# Designing a minibinder for an ECF sigma factor

The chemical problem at this site is a mixed surface, where exposed aromatic and aliphatic side chains lie among acidic ones. A binder has to cover the greasy parts without leaving a carboxylate cut off from both water and a partner. The target is an RNA polymerase sigma-70 factor of the ECF subfamily, from Actinomycetes, and the binder is a helical protein of 92 residues.

Target sequence: MRPLTRNELALLDALLRHPFDGVEELRAQVRDVSATPGCTCGCGTLDLHVPDTAPRSSVASPVPLEGTVVGAGGEPVGGILLFAHDGRLSCLEVYSFADYPLPMPGPEQVRWDPPPEP

Starting binder: MREAIRLAKRLAYDIINGSDDVERDRERLLRAILESGLSPREIGRVFKEGRLLAAWNGDKFEHRIFHDIAMDIFRELRRNGVDFDEIFSNYR

Folding the sequences together gives this model.
């Protein structure tokens, strides 16, 4: 296990600025979160580990938040998913729209998609 | 595009339920995409719909199964001439 990089922390912090039930407890967990590789494919996906002493969130969904990863011209190239299990951060998943893995983006490369309001 | 989205969601649903139909779903989805003329970005959006269903109604393990199948389909699509490099032309 390792600490998150500066970029990974910045991205996680940016995602957790969004309002949803239980987000405050998840933000409190970031202080003590550590990471292992979440996938062997070479993508930036992380399994997240929060100590048992950290507060649990009341978040009801296994995916409290998702976003779109964009390229320099604003075009979508992939996506990002935040997972929580048993009220603890558990995975930060990045996926690509292509046949090769996507590195973990910077927070400026992610667009949060608001809840669908068609 | 709407048929491909339905098939991606069916694949995700069958993964969540442990169905014997997952391989059939994969083949149907691949064929529908190849026949559709969808752009690389549209193909990415089709799989986003399936990923979200798998993630929201399953957990990270079901999403990972869906992800692995999606990557295999993308490799097959590239072998059939889909130019995913177009998506990344301005990425770096």
């Amino acid at each position: 296990m390792r600490p998150l990089t500066r970029n990974e922390l910045a991205l996680l912090d940016a995602l957790l600025r969004h309002p949803f039930d239980g987000v405050e407890e998840l933000r409190a967990q970031v202080r003590d979160v550590s990471a292992t590789p979440g996938c062997t494919c070479g993508c930036g996906t992380l399994d997240l580990h929060v100590p048992d002493t950290a507060p649990r969130s009341s978040v009801a969904s296994p995916v409290p938040l998702e976003g779109t990863v964009v390229g320099a011209g604003g075009e979508p190239v992939g996506g990002i998913l935040l997972f929580a299990h048993d009220g603890r951060l558990s995975c930060l998943e990045v996926y690509s729209f292509a046949d090769y893995p996507l590195p973990m983006p910077g927070p400026e490369q992610v667009r949060w998609d608001p809840p669908p309001e068609p | 595009m709407r048929e491909a989205i339905r098939l991606a969601k069916r694949l995700a649903y069958d993964i969540i339920n442990g169905s014997d139909d997952v391989e059939r779903d994969r083949e149907r989805l691949l064929r529908a995409i190849l026949e559709s003329g969808l752009s690389p970005r549209e193909i990415g959006r089709v799989f986003k719909e399936g990923r979200l269903l798998a993630a929201w109604n399953g957990d990270k393990f079901e999403h990972r199964i869906f992800h692995d199948i999606a990557m295999d389909i993308f490799r097959e699509l590239r072998r059939n001439g889909v130019d995913f490099d177009e998506i990344f032309s301005n990425y770096r």

Every structure here is predicted, and every verdict on binding is computed from those structures, not measured. Each round mutates the best design so far and is compared with it.

Round 1. Problem: The binder's K48, in helix 3, forms a salt bridge with target E66 and a hydrogen bond to T68, while its D85, in helix 5, hydrogen-bonds to target Y100. Would ordering K48Y+D85T give me a better binder than I have now? Solution: No, the prediction is a worse binder. The variant finds no reliable placement on the target. Losing the charge pair may matter, but either mutation could be responsible.

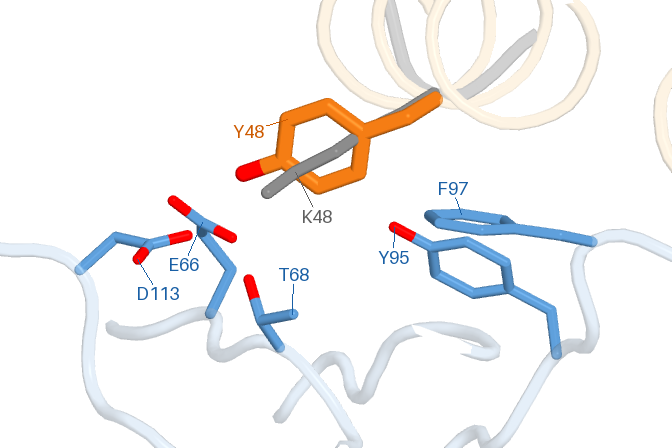
K48Y overlaid on the earlier pose near target E66 and T68, with the old side chain gray, the new one orange and target residues blue. Only one of the repeated predictions is pictured each time, with dashes for its possible hydrogen bonds; only those that persist from model to model count as bonds in the text.

Round 2. Problem: K48R changes only the lysine that meets target E66 and T68. Does it make this a better binder? Solution: No, it is predicted to be about the same, and lysine stays. Arginine keeps the E66 salt bridge without the T68 hydrogen bond, suggesting that either positive side chain serves.

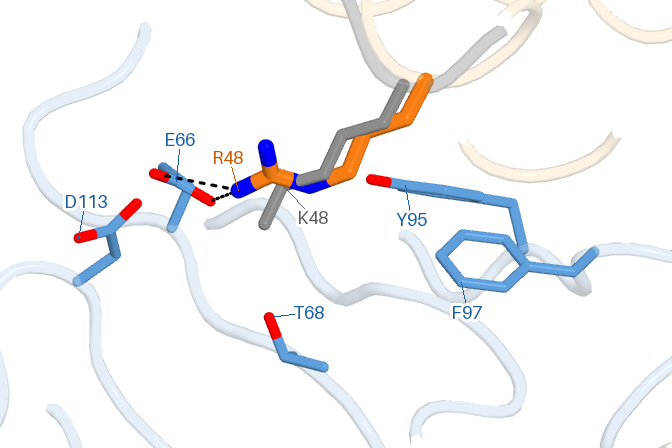
K48R with target E66 and T68.

Round 3. Problem: The binder's Y91, in helix 5, rests against target V77 and L102. How does Y91L change affinity? Solution: It is expected to lower it. The modelled complex becomes uncertain, perhaps because leucine cannot span this hydrophobic patch as the ring does.

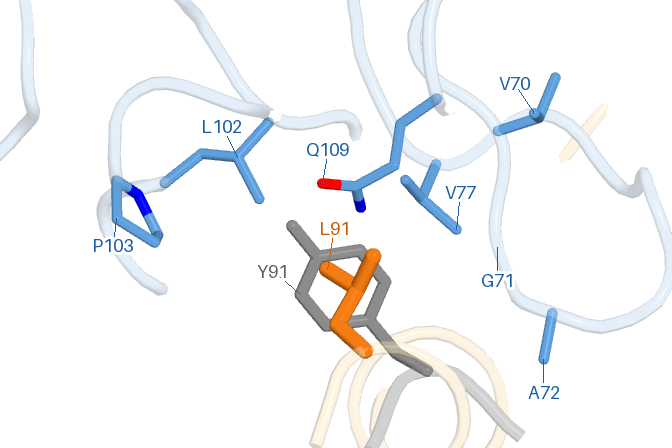
Y91L with target V77 and L102.

Round 4. Problem: The binder's P40, in helix 3, only grazes target F97. Does P40Y weaken the interaction? Solution: Yes, it is predicted to weaken it, and no dependable pose emerges. So faint a contact explains little, though tyrosine may be too bulky here, or proline may help shape the helix.

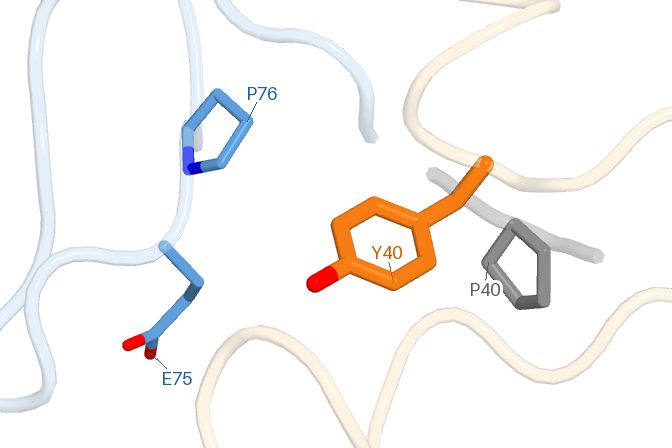
P40Y with target E75 and P76.

Round 5. Problem: The binder's R75, in helix 4, brushes target D99, and its Y91 covers target V77 and L102. Would ordering R75H+Y91N give me a better binder? Solution: No, the prediction is a far worse one, with no settled binding position. Removing the ring is a plausible cause given round 3, but R75H may contribute.

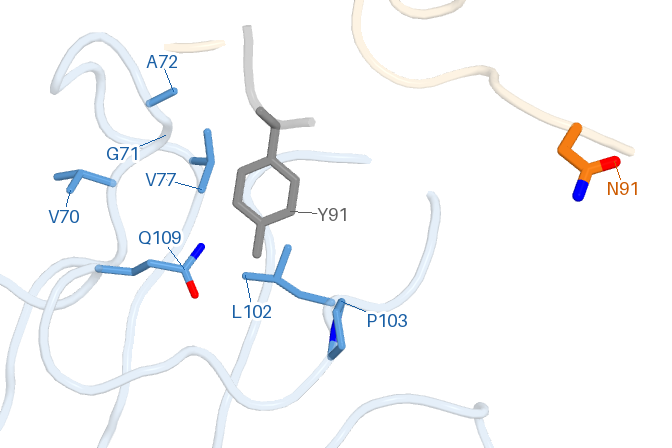
Y91N overlaid on the earlier pose near target V77 and L102.

Round 6. Problem: The binder's G44, in helix 3, hardly reaches target F97. Does G44A make this a better binder? Solution: Yes, in the prediction it does, and G44A is carried forward. Alanine sits against F97. Binder L52 also gains contact with target L81, and binder A55 and W56 with target P62. The methyl group probably fills a small gap and may steady the helix.

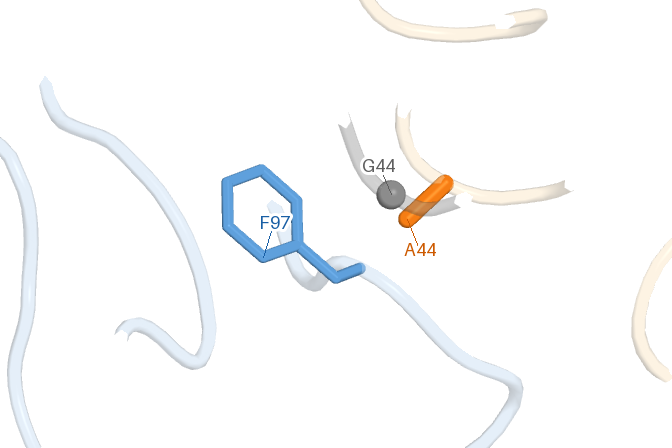
G44A with target F97.

Round 7. Problem: The binder's L52, in helix 3, now leans on target L81. How does L52D change affinity? Solution: It is expected to lower it sharply. The binder cannot be placed with confidence, probably because a carboxylate is costly to bury against leucine and is repelled by nearby target E66.

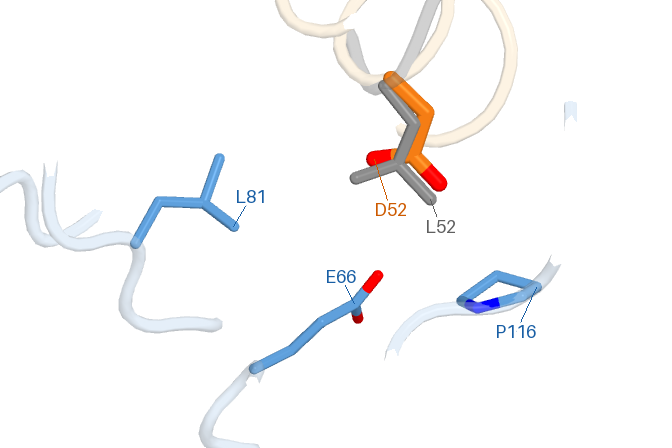
L52D overlaid on the earlier pose near target E66 and L81.

Round 8. Problem: In helix 4, the binder's R64 hydrogen-bonds to the backbone of target G38 and pairs with D47, while its F74 touches target F97, A98 and D99. Does R64Y+F74L weaken the interaction? Solution: No, the modelled interaction tightens, and both mutations are kept. Y64 lies against target G38, T45, D47 and C91 and hydrogen-bonds to D47. L74 retains the A98 and D99 contacts, and binder H67 gains target C43. This round alone cannot divide the credit.

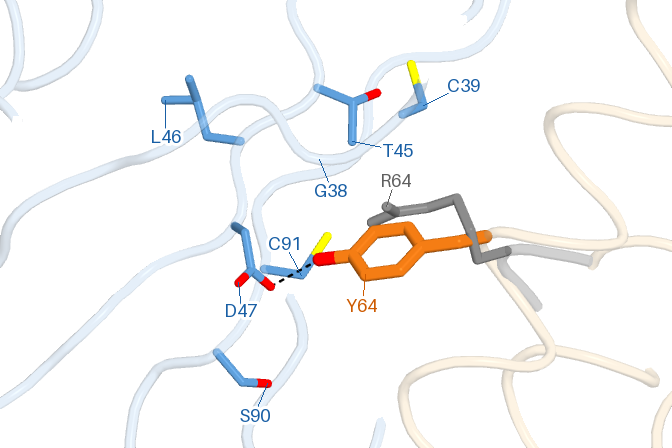
R64Y with target G38, T45, D47 and C91.

Round 9. Problem: The binder's R51, in helix 3, lies along target L81 and Y95 and forms a salt bridge with E93. Would ordering R51F give me a better binder? Solution: No, a worse binder is predicted. Phenylalanine keeps only the Y95 contact. Arginine probably suits this spot because it offers both a greasy stem and a charged tip.

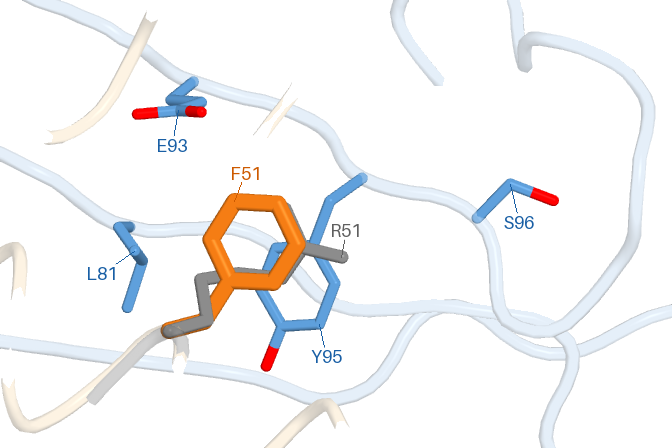
R51F with target L81, E93 and Y95.

Round 10. Problem: The binder's L74 touches target A98 and D99. Does L74F make this a better binder? Solution: No, it is computed to be far worse, which shows the value of leucine in this design. The ring regains target F97, but binder R41 loses its packing with target P76, and binder H67 its packing with target E93. The larger side chain may push neighbouring parts of the interface apart.

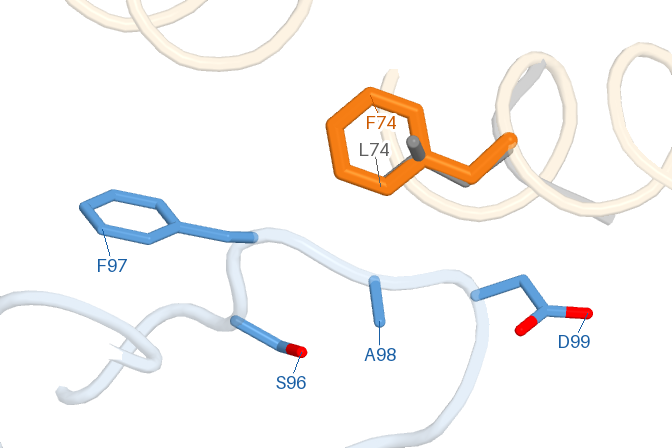
L74F with target F97, A98 and D99.

Round 11. Problem: The binder's L52 now only skims target E66 and L81, while its loop residue K60 pairs with target D47 and touches H85. How does L52Y+K60S change affinity? Solution: Predicted affinity falls steeply, and no convincing complex forms. Crowding by tyrosine, loss of the lysine's contacts, or both could account for it.

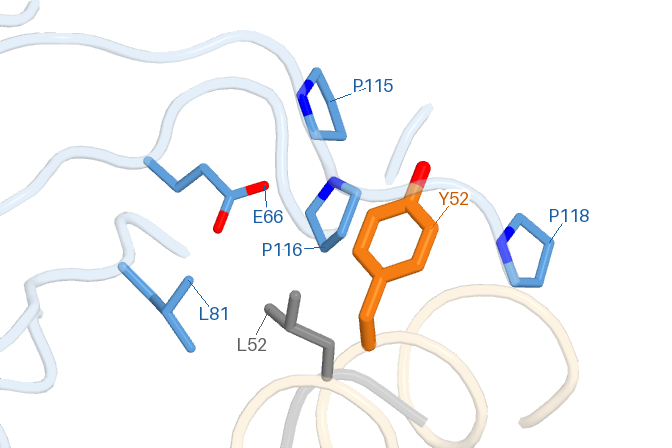
L52Y with target E66 and L81.

Round 12. Problem: The binder's R78, in helix 4, makes a salt bridge with target D99 and a hydrogen bond to Y100. Does R78D weaken the interaction? Solution: Yes, it greatly weakens the predicted interaction, leaving the pose unresolved. Reversing the charge probably turns attraction to D99 into repulsion.

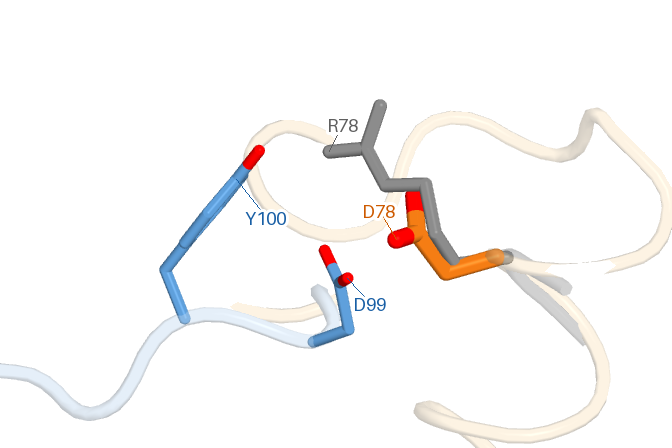
R78D overlaid on the earlier pose near target D99 and Y100.

Round 13. Problem: The binder's A44 meets target F97, and its R51 meets target L81, E93 and Y95. Would ordering A44F+R51F give me a better binder? Solution: No, a far worse one is expected, with no trustworthy pose. R51F alone costs less, which suggests that phenylalanine overfills the space at position 44.

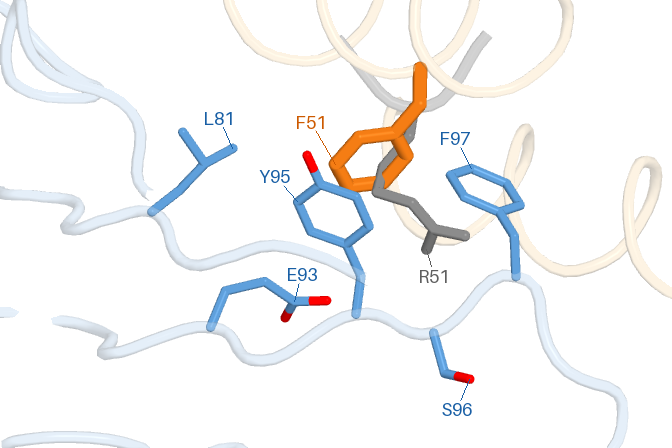
R51F with target L81, E93, Y95 and F97.

Round 14. Problem: A44G+R51N alters the same two binder residues, which face target F97 and the patch around E93. Does it make this a better binder? Solution: No, the prediction is a far worse one, and its docking is uncertain. Losing both the methyl group and the salt bridge is a likely cause, in line with rounds 6 and 9.

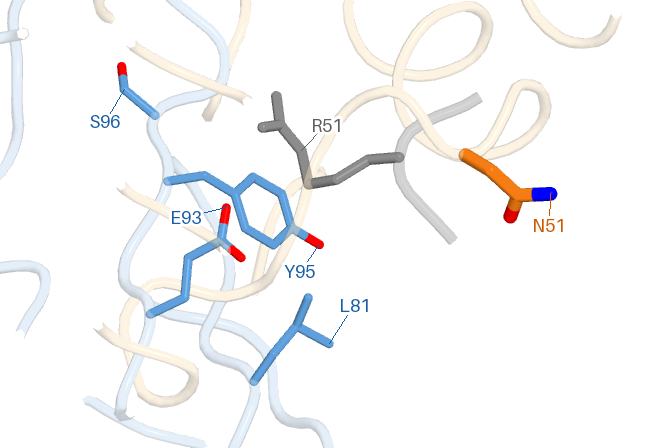
R51N overlaid on the earlier pose near target L81, E93 and Y95.

Round 15. Problem: The binder's A44 touches target F97, and its Y64 covers target G38, T45, D47 and C91. How does A44G+Y64R change affinity? Solution: It is expected to lower it. Glycine scarcely meets F97, arginine returns to D47 and the G38 backbone, and binder R51 loses its salt bridge with target E93. Round 6 points to the missing methyl group, but the arginine's share is unknown.

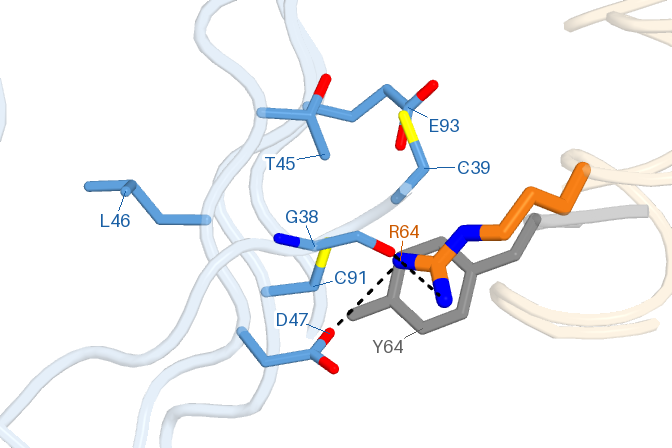
Y64R with target G38, T45, D47 and C91.

Round 16. Problem: R92, in the loop that ends the binder, has no lasting contact with the target. Does R92W weaken the interaction? Solution: Yes, the computed interaction is much weaker, with no clear pose. The contacts do not explain this.

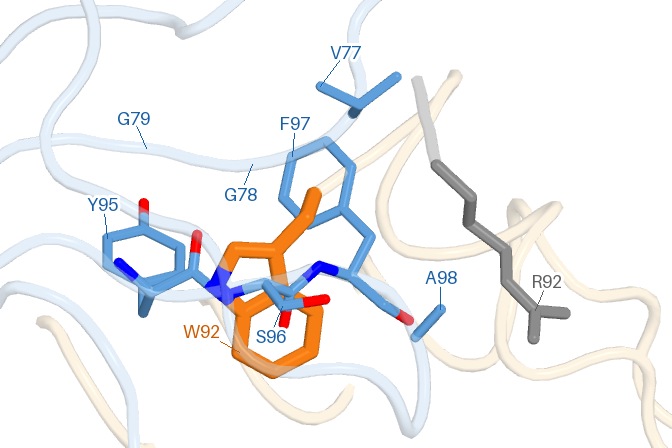
R92W overlaid on the earlier pose near target V77, Y95 and F97.

Round 17. Problem: R92I puts a smaller hydrophobic residue at that same unengaged binder position. Would ordering it give me a better binder? Solution: No, again a far worse one is predicted, without a reliable placement. Both replacements remove a positive charge, so long-range attraction to the acidic target may matter, though no contact shows it.

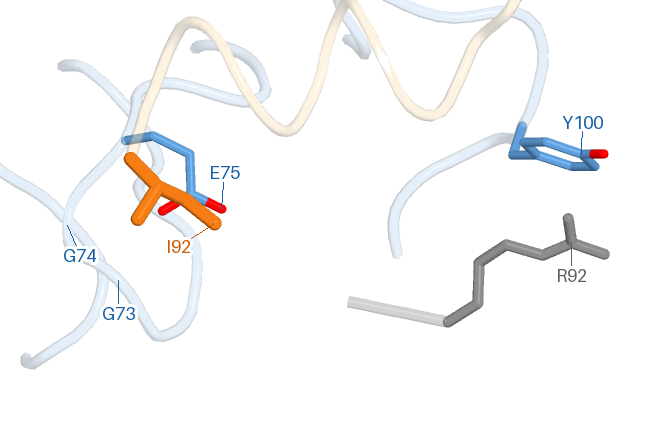
R92I overlaid on the earlier pose near target E75 and Y100.

Round 18. Problem: The binder's Y64 hydrogen-bonds to target D47 and rests on G38, T45 and C91. Does Y64K make this a better binder? Solution: Yes, it is predicted to, and Y64K is kept. Lysine makes just a salt bridge with D47. Binder K60 gives up its own bridge to that residue, and binder D68 loses a hydrogen bond to the backbone of target T40. Lysine may pair with D47 in a more favorable geometry. Arginine also bridges to D47, so the contacts do not fully explain the gain.

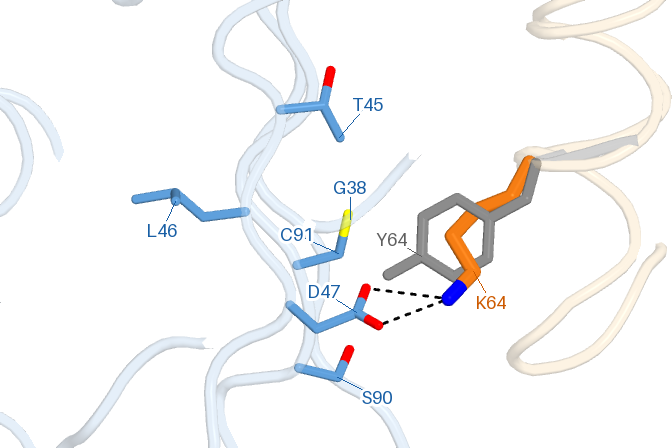
Y64K with target G38, T45, D47 and C91.

The best design overall differs from the start by G44A+R64K+F74L. It is predicted to bind far better, with a confidently modelled interface.

Final binder: MREAIRLAKRLAYDIINGSDDVERDRERLLRAILESGLSPREIARVFKEGRLLAAWNGDKFEHKIFHDIAMDILRELRRNGVDFDEIFSNYR

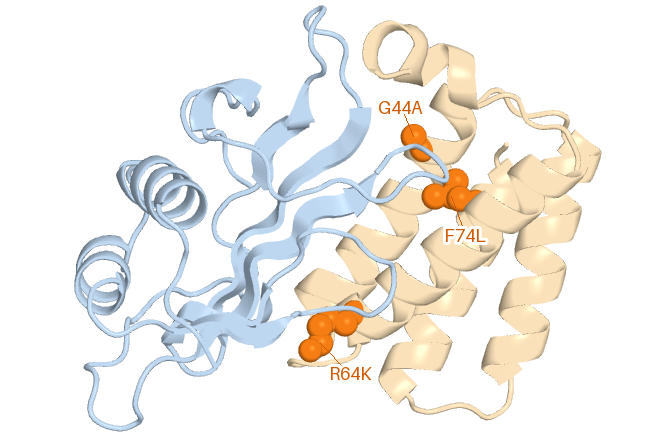
The final complex, with the target pale blue, the binder pale orange and the side chains that differ from the start as orange spheres.

What does this target want from a binder? The predictions favor positive side chains opposite its acids: binder K48 or R48 at target E66, R51 at target E93, K64 at target D47 and R78 at target D99. They also favor keeping the binder's terminal R92.

Among these charges, they favor hydrophobic side chains of fitting size: binder A44 on target F97, L52 on target L81, and L74 on target A98 and D99. In helix 5, binder I87 and F88 cover target V77, though neither is varied, and tyrosine is preferred to leucine at binder position 91. The predictions argue against acids at binder positions 52 and 78, and against aromatic rings at 40, 44, 51 and 74.